# Antibody variants against a ParE-like toxin

The surface this antibody Fv covers spans the target's N-terminal strand, neighbouring helices, and a further strand and loop, mixing exposed backbone, charged side chains and hydrophobic patches. The target is a ParE-like toxin domain-containing protein from a bacterial type II toxin-antitoxin system.

Target sequence: MKIYQSRIFENKIKKFLKQEKGILDKEIKRIIENPFVGEEKKGDLRGVYIHKFKIKTIQYLLSYRMINNGLELIMIGPHENYYRDLKSYLKRR

Starting design: VH: EVQLVESGGGLVQPGGSLRLSCAASGFDFDDYSMNWVRQAPGKGLEWVGQINADLLSGTTHYAESVKGRFTISRDDSKNSLYLQMNSLKTEDTAVYYCARDPARIDEDEMYWGQGTTVTVSS VL: DIVMTQTPLSLSVTPGQPASISCKSSQSGKKQPNAGNINWVLQKPGQSPQRLIYEASKRDSGVPDRFSGSGSGTDFTLKISRVEAEDVGVYYCMQDMFFYTFGQGTKLEIK

In silico complex, binder last:
């Protein structure tokens, strides 16, 4: 399965520590094995899935979508203002 | 401006070892999964293996014909991809290419290097 | 696992005439490449391989519109509407859903 990343996803994960990237990597592999592990959103975010997981005490949301030839990783961040920022990003794109 | 340049090919005896390099330029190397593909003389293309981008901790995958003998690695600080080939056999004789997978959905190009020749003979 | 089978393996075409190359996928088990993961790659004499078609039917940048790809399920086709001298080389179909698998190649020559 081909894995694509948005530019904001790439930029965000470059700031992760090695240990945090290790946790993220495991959660992405879970999505690759079963893309339906996340919750599909409705309305403006139809077709976008959200996978939630923790790094230490912080809950992160990872948005992704299935595309014709693979999977696109869209945005990762904590819950605060996440959906507003995700909607805004996808609208500009 | 995207360039991939393989090097390190040569003559080696069966059972020997060789290390190939692929130097990348013109793009952010750590964002991309990379492949090795080979072509034996007069034959078709054969996938050798893949190393994922830094995101997936550089996980590697290999064709059955090379598994256990070949090791793919990368050094993102040097924009370089490597293929360590051990226990070489005559059937490993080929031109070896490195190839870059697309990293974003708005990319529509796949890039290949010029290839480097490995000859395994006694 | 996945096998990509091309026909014909060799093709000799008069300049200006059409050419057609078939590619069929087969596999054991439940892994099946879909049209989104079918590519056509050209290797011209003395050159590195270069992708022409991705997602079964989409042309890469700079590829002339005389090249077209089609197909679904397990059956895919590359067509060249009017073969030119520069089109000589070996054409490979390739799946990239489960790493890479290449077909055997089809050698296109001008007669």
């Amino acid at each position: 399965m081909k894995i694509y990343q948005s530019r904001i996803f790439e930029n965000k994960i470059k700031k992760f520590l090695k240990q945090e990237k290790g946790i993220l990597d495991k959660e992405i592999k879970r999505i690759i094995e079963n893309p339906f592990v996340g919750e599909e959103k409705k309305g403006d975010l139809r077709g976008v899935y959200i996978h939630k997981f923790k790094i230490k005490t912080i809950q992160y949301l990872l948005s992704y979508r299935m595309i014709n030839n693979g999977l696109e990783l869209i945005m990762i961040g904590p819950h605060e203002n996440y959906y507003r920022d995700l909607k805004s990003y996808l609208k500009r794109r | 401006e995207v360039q991939l340049v393989e090097s390190g090919g040569g003559l080696v005896q069966p059972g020997g070892s060789l290390r190939l390099s692929c130097a990348a330029s013109g793009f952010d190397f750590d964002d991309y999964s990379m492949n090795w593909v080979r072509q034996a003389p007069g034959k078709g293309l054969e996938w050798v293996g893949q190393i994922n981008a830094d995101l997936l901790s550089g996980t590697t995958h290999y064709a059955e014909s090379v598994k256990g003998r070949f090791t793919i690695s990368r050094d993102d600080s040097k924009n370089s991809l490597y293929l360590q080939m051990n226990s070489l056999k005559t059937e490993d004789t080929a031109v070896y290419y490195c190839a870059r997978d697309p990293a974003r959905i708005d990319e529509d190009e796949m890039y290949w290097g010029q290839g480097t020749t490995v000859t395994v003979s006694s | 696992d996945i096998v990509m089978t091309q026909t014909p393996l060799s093709l000799s075409v008069t300049p200006g005439q059409p050419a057609s190359i078939s590619c069929k996928s087969s596999q054991s088990g439940k892994k099946q490449p879909n049209a989104g993961n079918i590519n056509w790659v050209l290797q011209k004499p003395g050159q590195s391989p270069q992708r022409l078609i991705y997602e079964a039917s989409k042309r890469d940048s700079g590829v002339p519109d005389r090249f077209s790809g089609s197909g679904s399920g397990t059956d895919f086709t590359l067509k060249i509407s009017r073969v030119e001298a520069e089109d000589v080389g070996v054409y490979y179909c390739m799946q990239d859903m489960f790493f890479y698998t290449f077909g055997q190649g089809t050698k296109l020559e001008i007669k």

All structures here are computed, and every binding outcome is a prediction drawn from a modelled interface, not a measurement.

H: and L: mark the antibody's heavy and light chains, each numbered sequentially; unprefixed residues belong to the target. Each step is compared with the template, the best design so far, and its mutations carry forward only if they improve on it.

## Step 1: H:Pro102Tyr and H:Ala103Ser

What do two larger side chains do in CDR-H3?

Prediction: Predicted affinity falls. In the template, H:Pro102 grazes Lys2 and Tyr4, while H:Ala103 makes a backbone-to-backbone hydrogen bond with Gln5. The variant has no reliable pose, so any disturbance of that pairing is an inference.

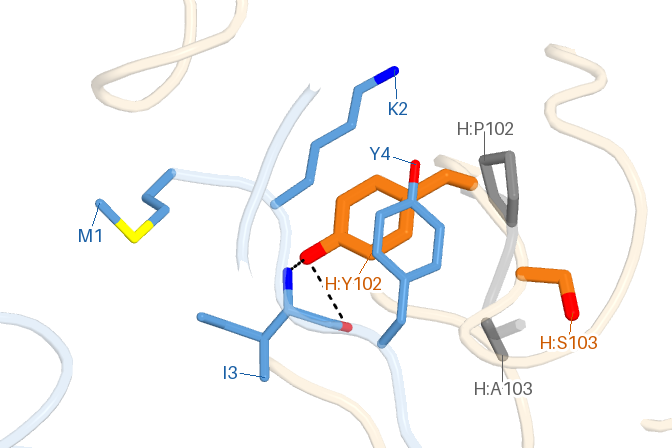
H:Pro102Tyr and H:Ala103Ser near Met1, Lys2, Ile3 and Tyr4, with old side chains gray, new ones orange and target residues blue. The close-ups each come from a single predicted structure, whose polar contacts are dashed; the text counts only contacts that most of the models share.

## Step 2: H:Ala103Ser and L:Gly36Glu

What if the same serine accompanies an acid in CDR-L1?

Prediction: Predicted affinity decreases sharply. L:Gly36 lightly touches Asn68 and Asn69, where glutamate may lack room, and serine could unsettle the pairing with Gln5. The new contacts are uncertain.

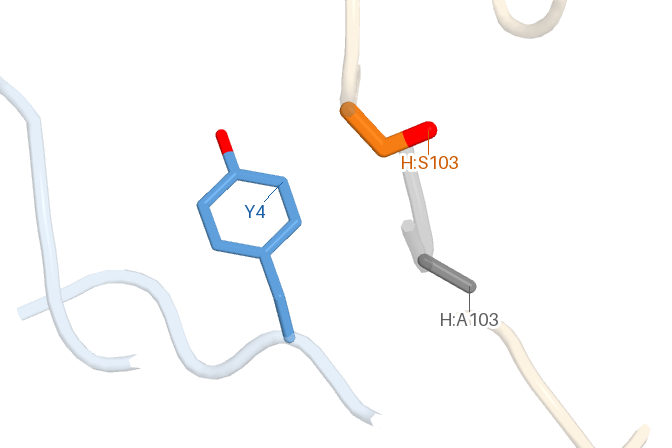
H:Ala103Ser near Tyr4, overlaid on the template's pose.

## Step 3: L:Asn34Val

Does a hydrophobic side chain matter at this CDR-L1 position?

Prediction: Predicted affinity is about unchanged, so the template stays. Both asparagine and valine only brush Asn68. Elsewhere, the salt bridge between H:Asp54 and Lys21 disappears without evident net cost.

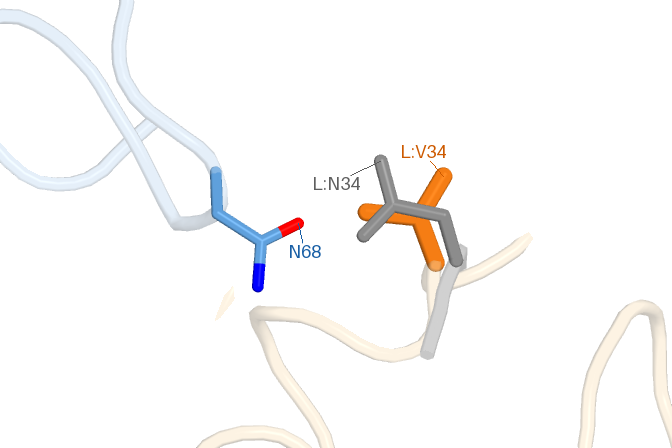
L:Asn34Val beside Asn68.

## Step 4: H:Arg104Ser and L:Asn34Ser

How does a serine in each chain fare?

Prediction: The pair is expected to hurt greatly. H:Arg104 in CDR-H3 forms a salt bridge with Glu10 and lies against both it and the like-charged Arg7. Serine lacks that reach and charge, plausibly a greater loss than the marginal L:Asn34 contact, though the variant cannot be placed confidently.

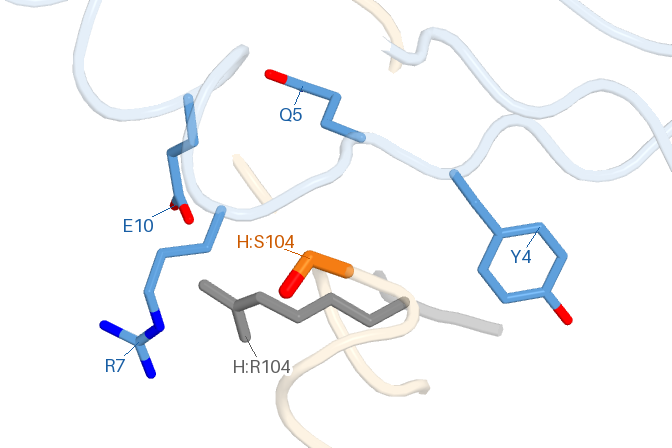
H:Arg104Ser with Tyr4, Gln5, Arg7 and Glu10.

## Step 5: H:Asp31Ser and H:Ala103Arg

What follows from removing an acid and adding a base?

Prediction: Predicted affinity decreases. H:Asp31 in CDR-H1 bridges to Lys14 but also rests against the negative Glu10. Serine would remove both attraction and repulsion, while arginine might crowd the strand around Gln5. No dependable pose distinguishes these effects.

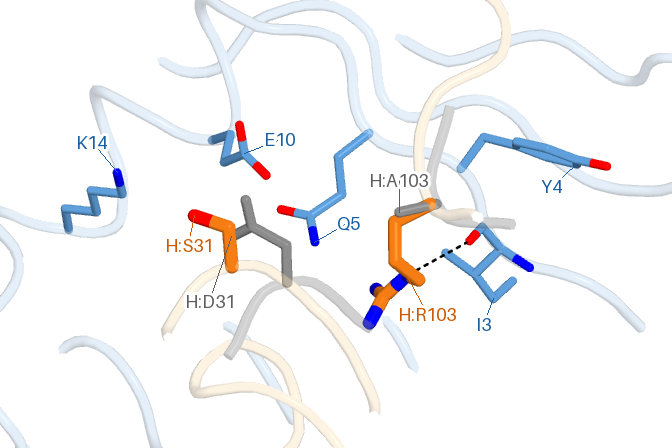
H:Asp31Ser and H:Ala103Arg with Tyr4, Gln5, Glu10 and Lys14.

## Step 6: H:Ser57Arg and H:Arg104Thr

What if CDR-H2 gains an arginine while CDR-H3 gives one up?

Prediction: Predicted affinity falls steeply. H:Ser57 hydrogen-bonds to Asp25, an acid that could in principle suit arginine, but the variant's placement is unresolved. Threonine cannot replace the salt bridge to Glu10, which probably contributes.

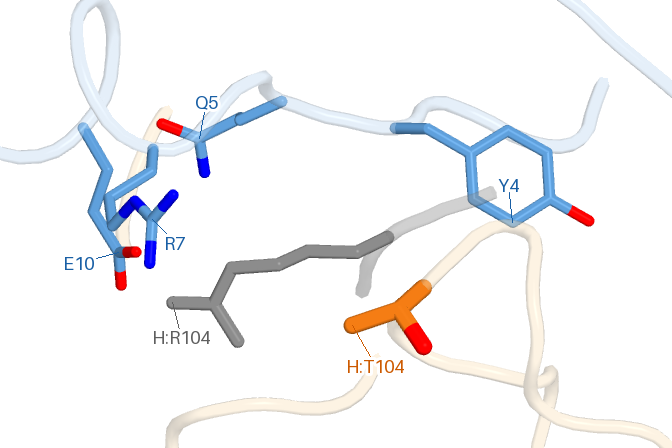
H:Arg104Thr with Tyr4, Gln5, Arg7 and Glu10.

## Step 7: H:Asp54Glu and H:Ala103Arg

How does a longer CDR-H2 acid combine with arginine in CDR-H3?

Prediction: A large decrease in predicted affinity follows. Glutamate keeps the charge that pairs H:Asp54 with Lys21 but moves it outward, and arginine again adds bulk beside Gln5. Without a trustworthy pose, neither can be singled out.

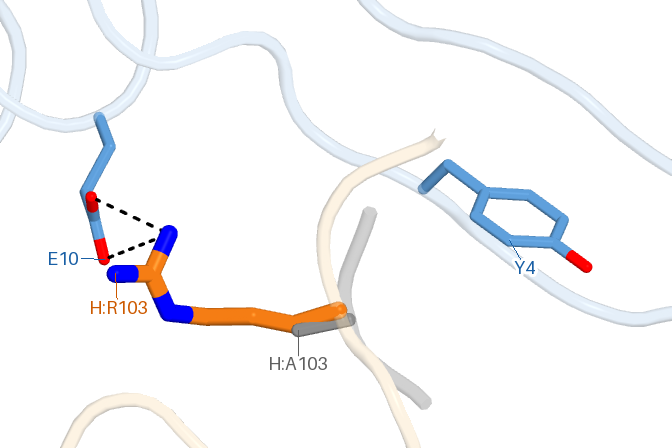
H:Ala103Arg with Tyr4 and Glu10.

## Step 8: H:Arg104Ser and L:Gly36Ala

What happens with small side chains at both sites?

Prediction: Predicted affinity falls a long way. Alanine adds just a methyl near Asn68 and Asn69, whereas serine removes the charge facing Glu10. The latter seems the likelier cause, although the pose is uncertain and glycine's flexibility may also matter.

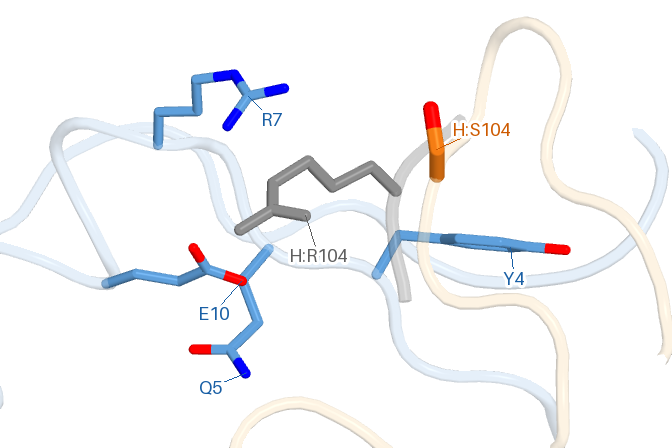
H:Arg104Ser near Arg7 and Glu10, superimposed on the template's pose.

## Step 9: H:Ala103Ser and H:Arg104Tyr

Do two hydroxyl-bearing residues suit CDR-H3?

Prediction: They are expected to hurt severely. The original residues hold Gln5 by its backbone and Glu10 by its charge. Tyrosine offers bulk but no positive charge, a possible explanation that the unsettled model cannot confirm.

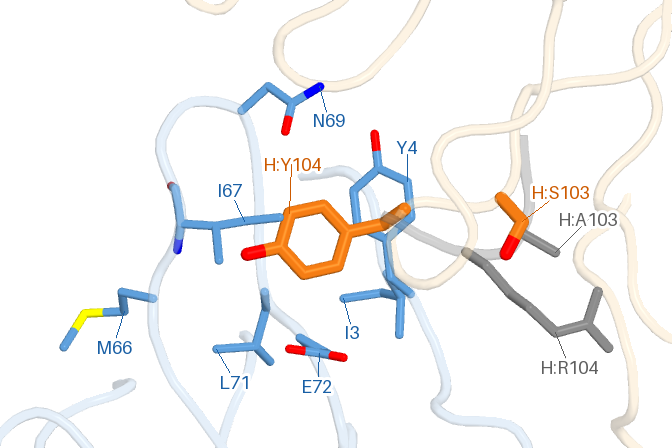
H:Ala103Ser and H:Arg104Tyr laid onto the template's pose, with Ile3, Tyr4, Ile67 and Glu72.

## Step 10: H:Leu55Tyr and L:Gly36Thr

What comes of enlarging a residue in both CDR-H2 and CDR-L1?

Prediction: Predicted affinity decreases greatly. H:Leu55 nestles against Gln5 and Ile28, where tyrosine may be too large or polar. Branched threonine could also strain the light-chain loop, and no firm pose decides between them.

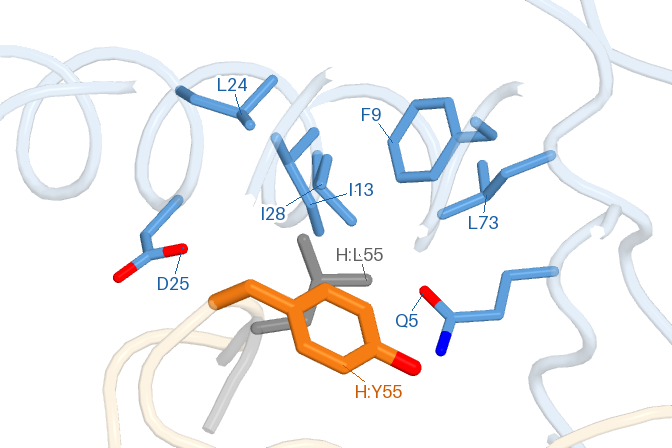
H:Leu55Tyr among Gln5, Phe9, Ile13 and Ile28.

## Step 11: H:Asp31Tyr and H:Pro102Asn

How do an aromatic ring in CDR-H1 and an amide in CDR-H3 fare?

Prediction: Predicted affinity rises, and both mutations enter the template. H:Tyr31 gives up the Lys14 salt bridge but packs against Glu10, Ile13 and Lys14 and hydrogen-bonds to the Glu10 backbone. H:Asn102 only skims Tyr4, and L:Asn37 loses its hydrogen bond to the Asn69 backbone.

Broader packing along the helix and relief of repulsion from Glu10 plausibly explain the gain, but the two mutations are not tested separately.

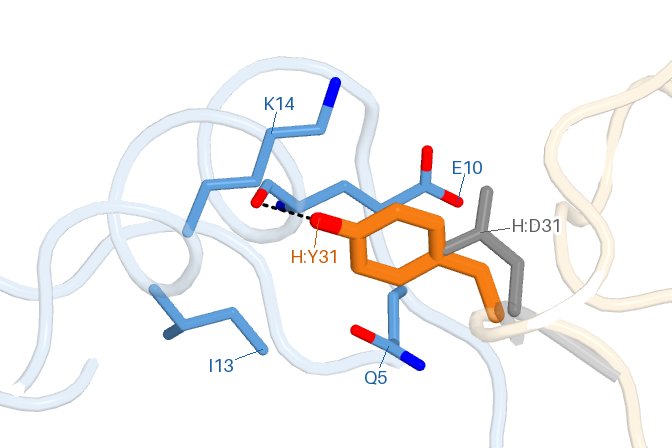
H:Asp31Tyr with Gln5, Glu10, Ile13 and Lys14.

## Step 12: L:Ala35Lys and L:Met97Gly

What does lysine in CDR-L1 do alongside glycine in CDR-L3?

Prediction: The pair is expected to help, and both carry forward. Neither alanine nor lysine at L:35 contacts the target steadily. L:Gly97 loses methionine's backbone hydrogen bond with Met1 and only grazes Met1, Lys2 and Asn69.

The new contacts lie elsewhere: the L:Gln32 backbone bonds to Asn69, L:Asn37 bonds to the Asn68 backbone, and L:Phe98 rests against Asn69. This suggests that the loops resettle, through either mutation or both.

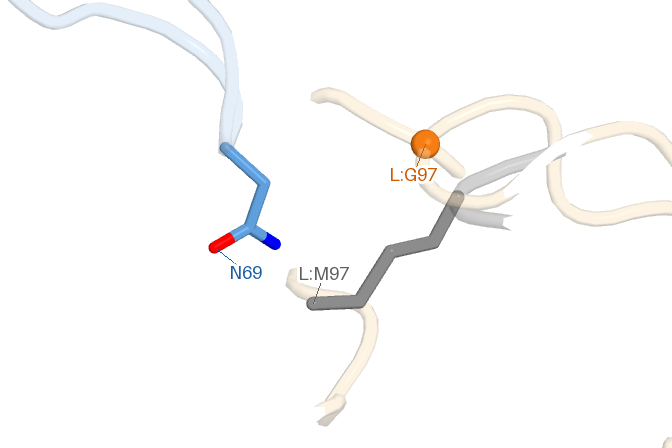
L:Met97Gly near Asn69.

## Step 13: L:Pro33Ile and L:Asp96Glu

What if the light chain loses a proline and lengthens an acid?

Prediction: Predicted affinity falls sharply. L:Pro33 scarcely meets Asn69 but may shape CDR-L1, while L:Asp96 in CDR-L3 forms a salt bridge with Lys2. Altered loop shape or bridge geometry could be responsible; the variant's contacts remain unclear.

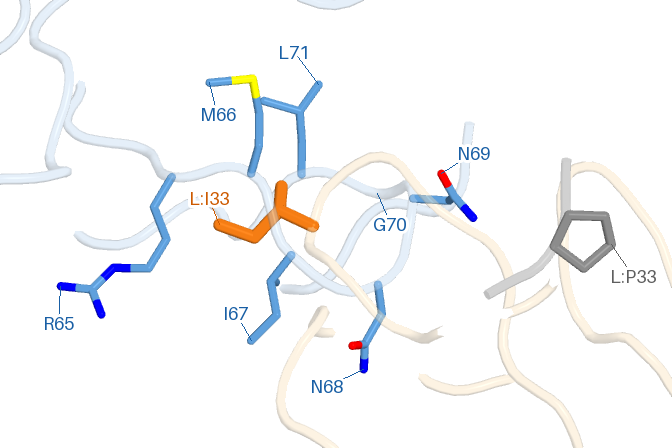
L:Pro33Ile near Ile67, Asn68 and Asn69, overlaid on the template's pose.

## Step 14: H:Ala53Lys

How does a long, basic side chain fare at this CDR-H2 position?

Prediction: Predicted affinity increases greatly, and the mutation joins the template. Alanine makes no lasting contact, whereas lysine hydrogen-bonds to Gln5 and the Ile3 backbone. Its length apparently brings a donor within reach of the target's strand.

H:Tyr31 also gains a bond from its backbone to Gln5 and again shows its bond to the Glu10 backbone. These gains seem to outweigh the lost hydrogen bonds from H:Ser57 to Asp25, L:Gln32 to Asn69 and L:Asn37 to Asn68.

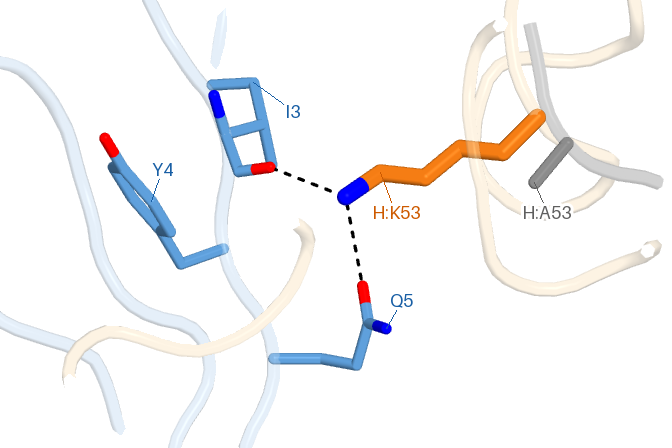
H:Ala53Lys with Ile3, Tyr4 and Gln5.

## Step 15: H:Arg104Gln

What does a neutral amide do between Arg7 and Glu10?

Prediction: Predicted affinity decreases. Glutamine avoids repulsion from Arg7, lies against Ser6 and Arg7, and hydrogen-bonds to Arg7, Glu10 and the Gln5 backbone. Because this mutation stands alone, it suggests that arginine's salt bridge with Glu10 is worth more than those replacements.

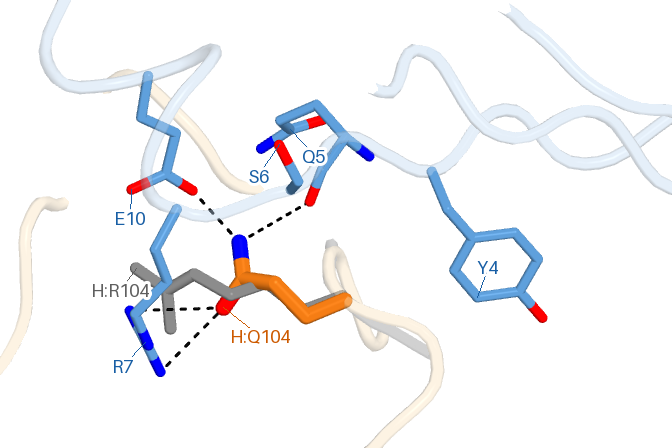
H:Arg104Gln with Gln5, Ser6, Arg7 and Glu10.

## Step 16: H:Arg104Trp and L:Asp96Gln

What happens when tryptophan and glutamine replace two charged residues?

Prediction: Together they are expected to hurt greatly. Neutral side chains cannot keep the salt bridges to Glu10 and Lys2, a likely reason, though no convincing pose emerges.

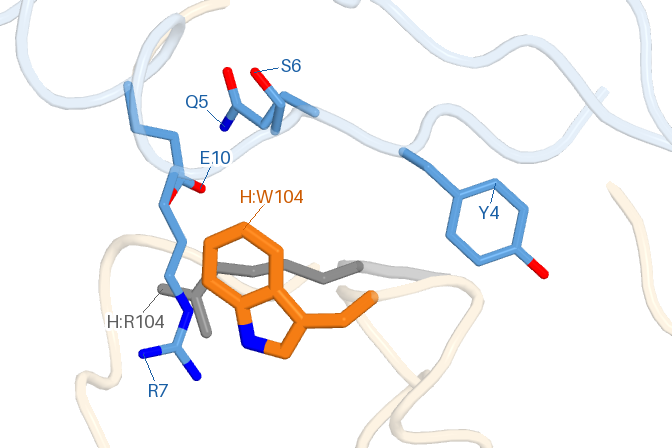
H:Arg104Trp with Tyr4, Gln5, Arg7 and Glu10.

## The resulting design

The template from step 14 ranks best, with predicted affinity far above the start. It carries H:Asp31Tyr, H:Ala53Lys, H:Pro102Asn, L:Ala35Lys and L:Met97Gly, and its interface is modelled with confidence.

Final design: VH: EVQLVESGGGLVQPGGSLRLSCAASGFDFDYYSMNWVRQAPGKGLEWVGQINKDLLSGTTHYAESVKGRFTISRDDSKNSLYLQMNSLKTEDTAVYYCARDNARIDEDEMYWGQGTTVTVSS VL: DIVMTQTPLSLSVTPGQPASISCKSSQSGKKQPNKGNINWVLQKPGQSPQRLIYEASKRDSGVPDRFSGSGSGTDFTLKISRVEAEDVGVYYCMQDGFFYTFGQGTKLEIK

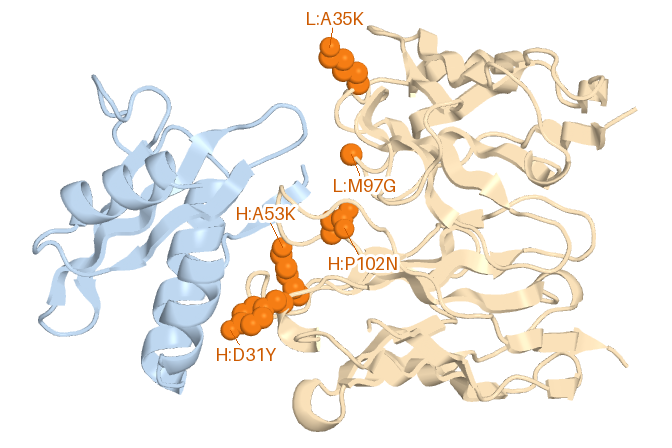
The whole final complex, with the target pale blue, the binder pale orange and side chains that differ from the start as orange spheres.

## What does this target want from a binder?

Along the target's N-terminal strand, the predictions favor hydrogen bonds to the backbone. Lysine at H:53, the only gain traced to a single mutation, reaches Ile3 and Gln5, while small H:Ala103 pairs with Gln5. Nearby, H:Ile105 covers Tyr4 and Glu72, and L:Asp96 meets Lys2.

On the helices, they favor packing flanked by complementary charges. Aromatic H:Tyr31 lies across Glu10, Ile13 and Lys14, and aliphatic H:Leu55 contacts Phe9 and Ile28, with H:Leu56 on the strand's Ile3. Salt bridges join H:Arg104 to Glu10, H:Asp28 to Lys14 and H:Asp54 to Lys21, though the last appears less critical.

The predictions argue most clearly against replacing H:Arg104. They also disfavor enlarging H:Ala103 or L:Gly36, altering L:Asp96 and placing tyrosine at H:55, although these warnings rest only on paired mutations.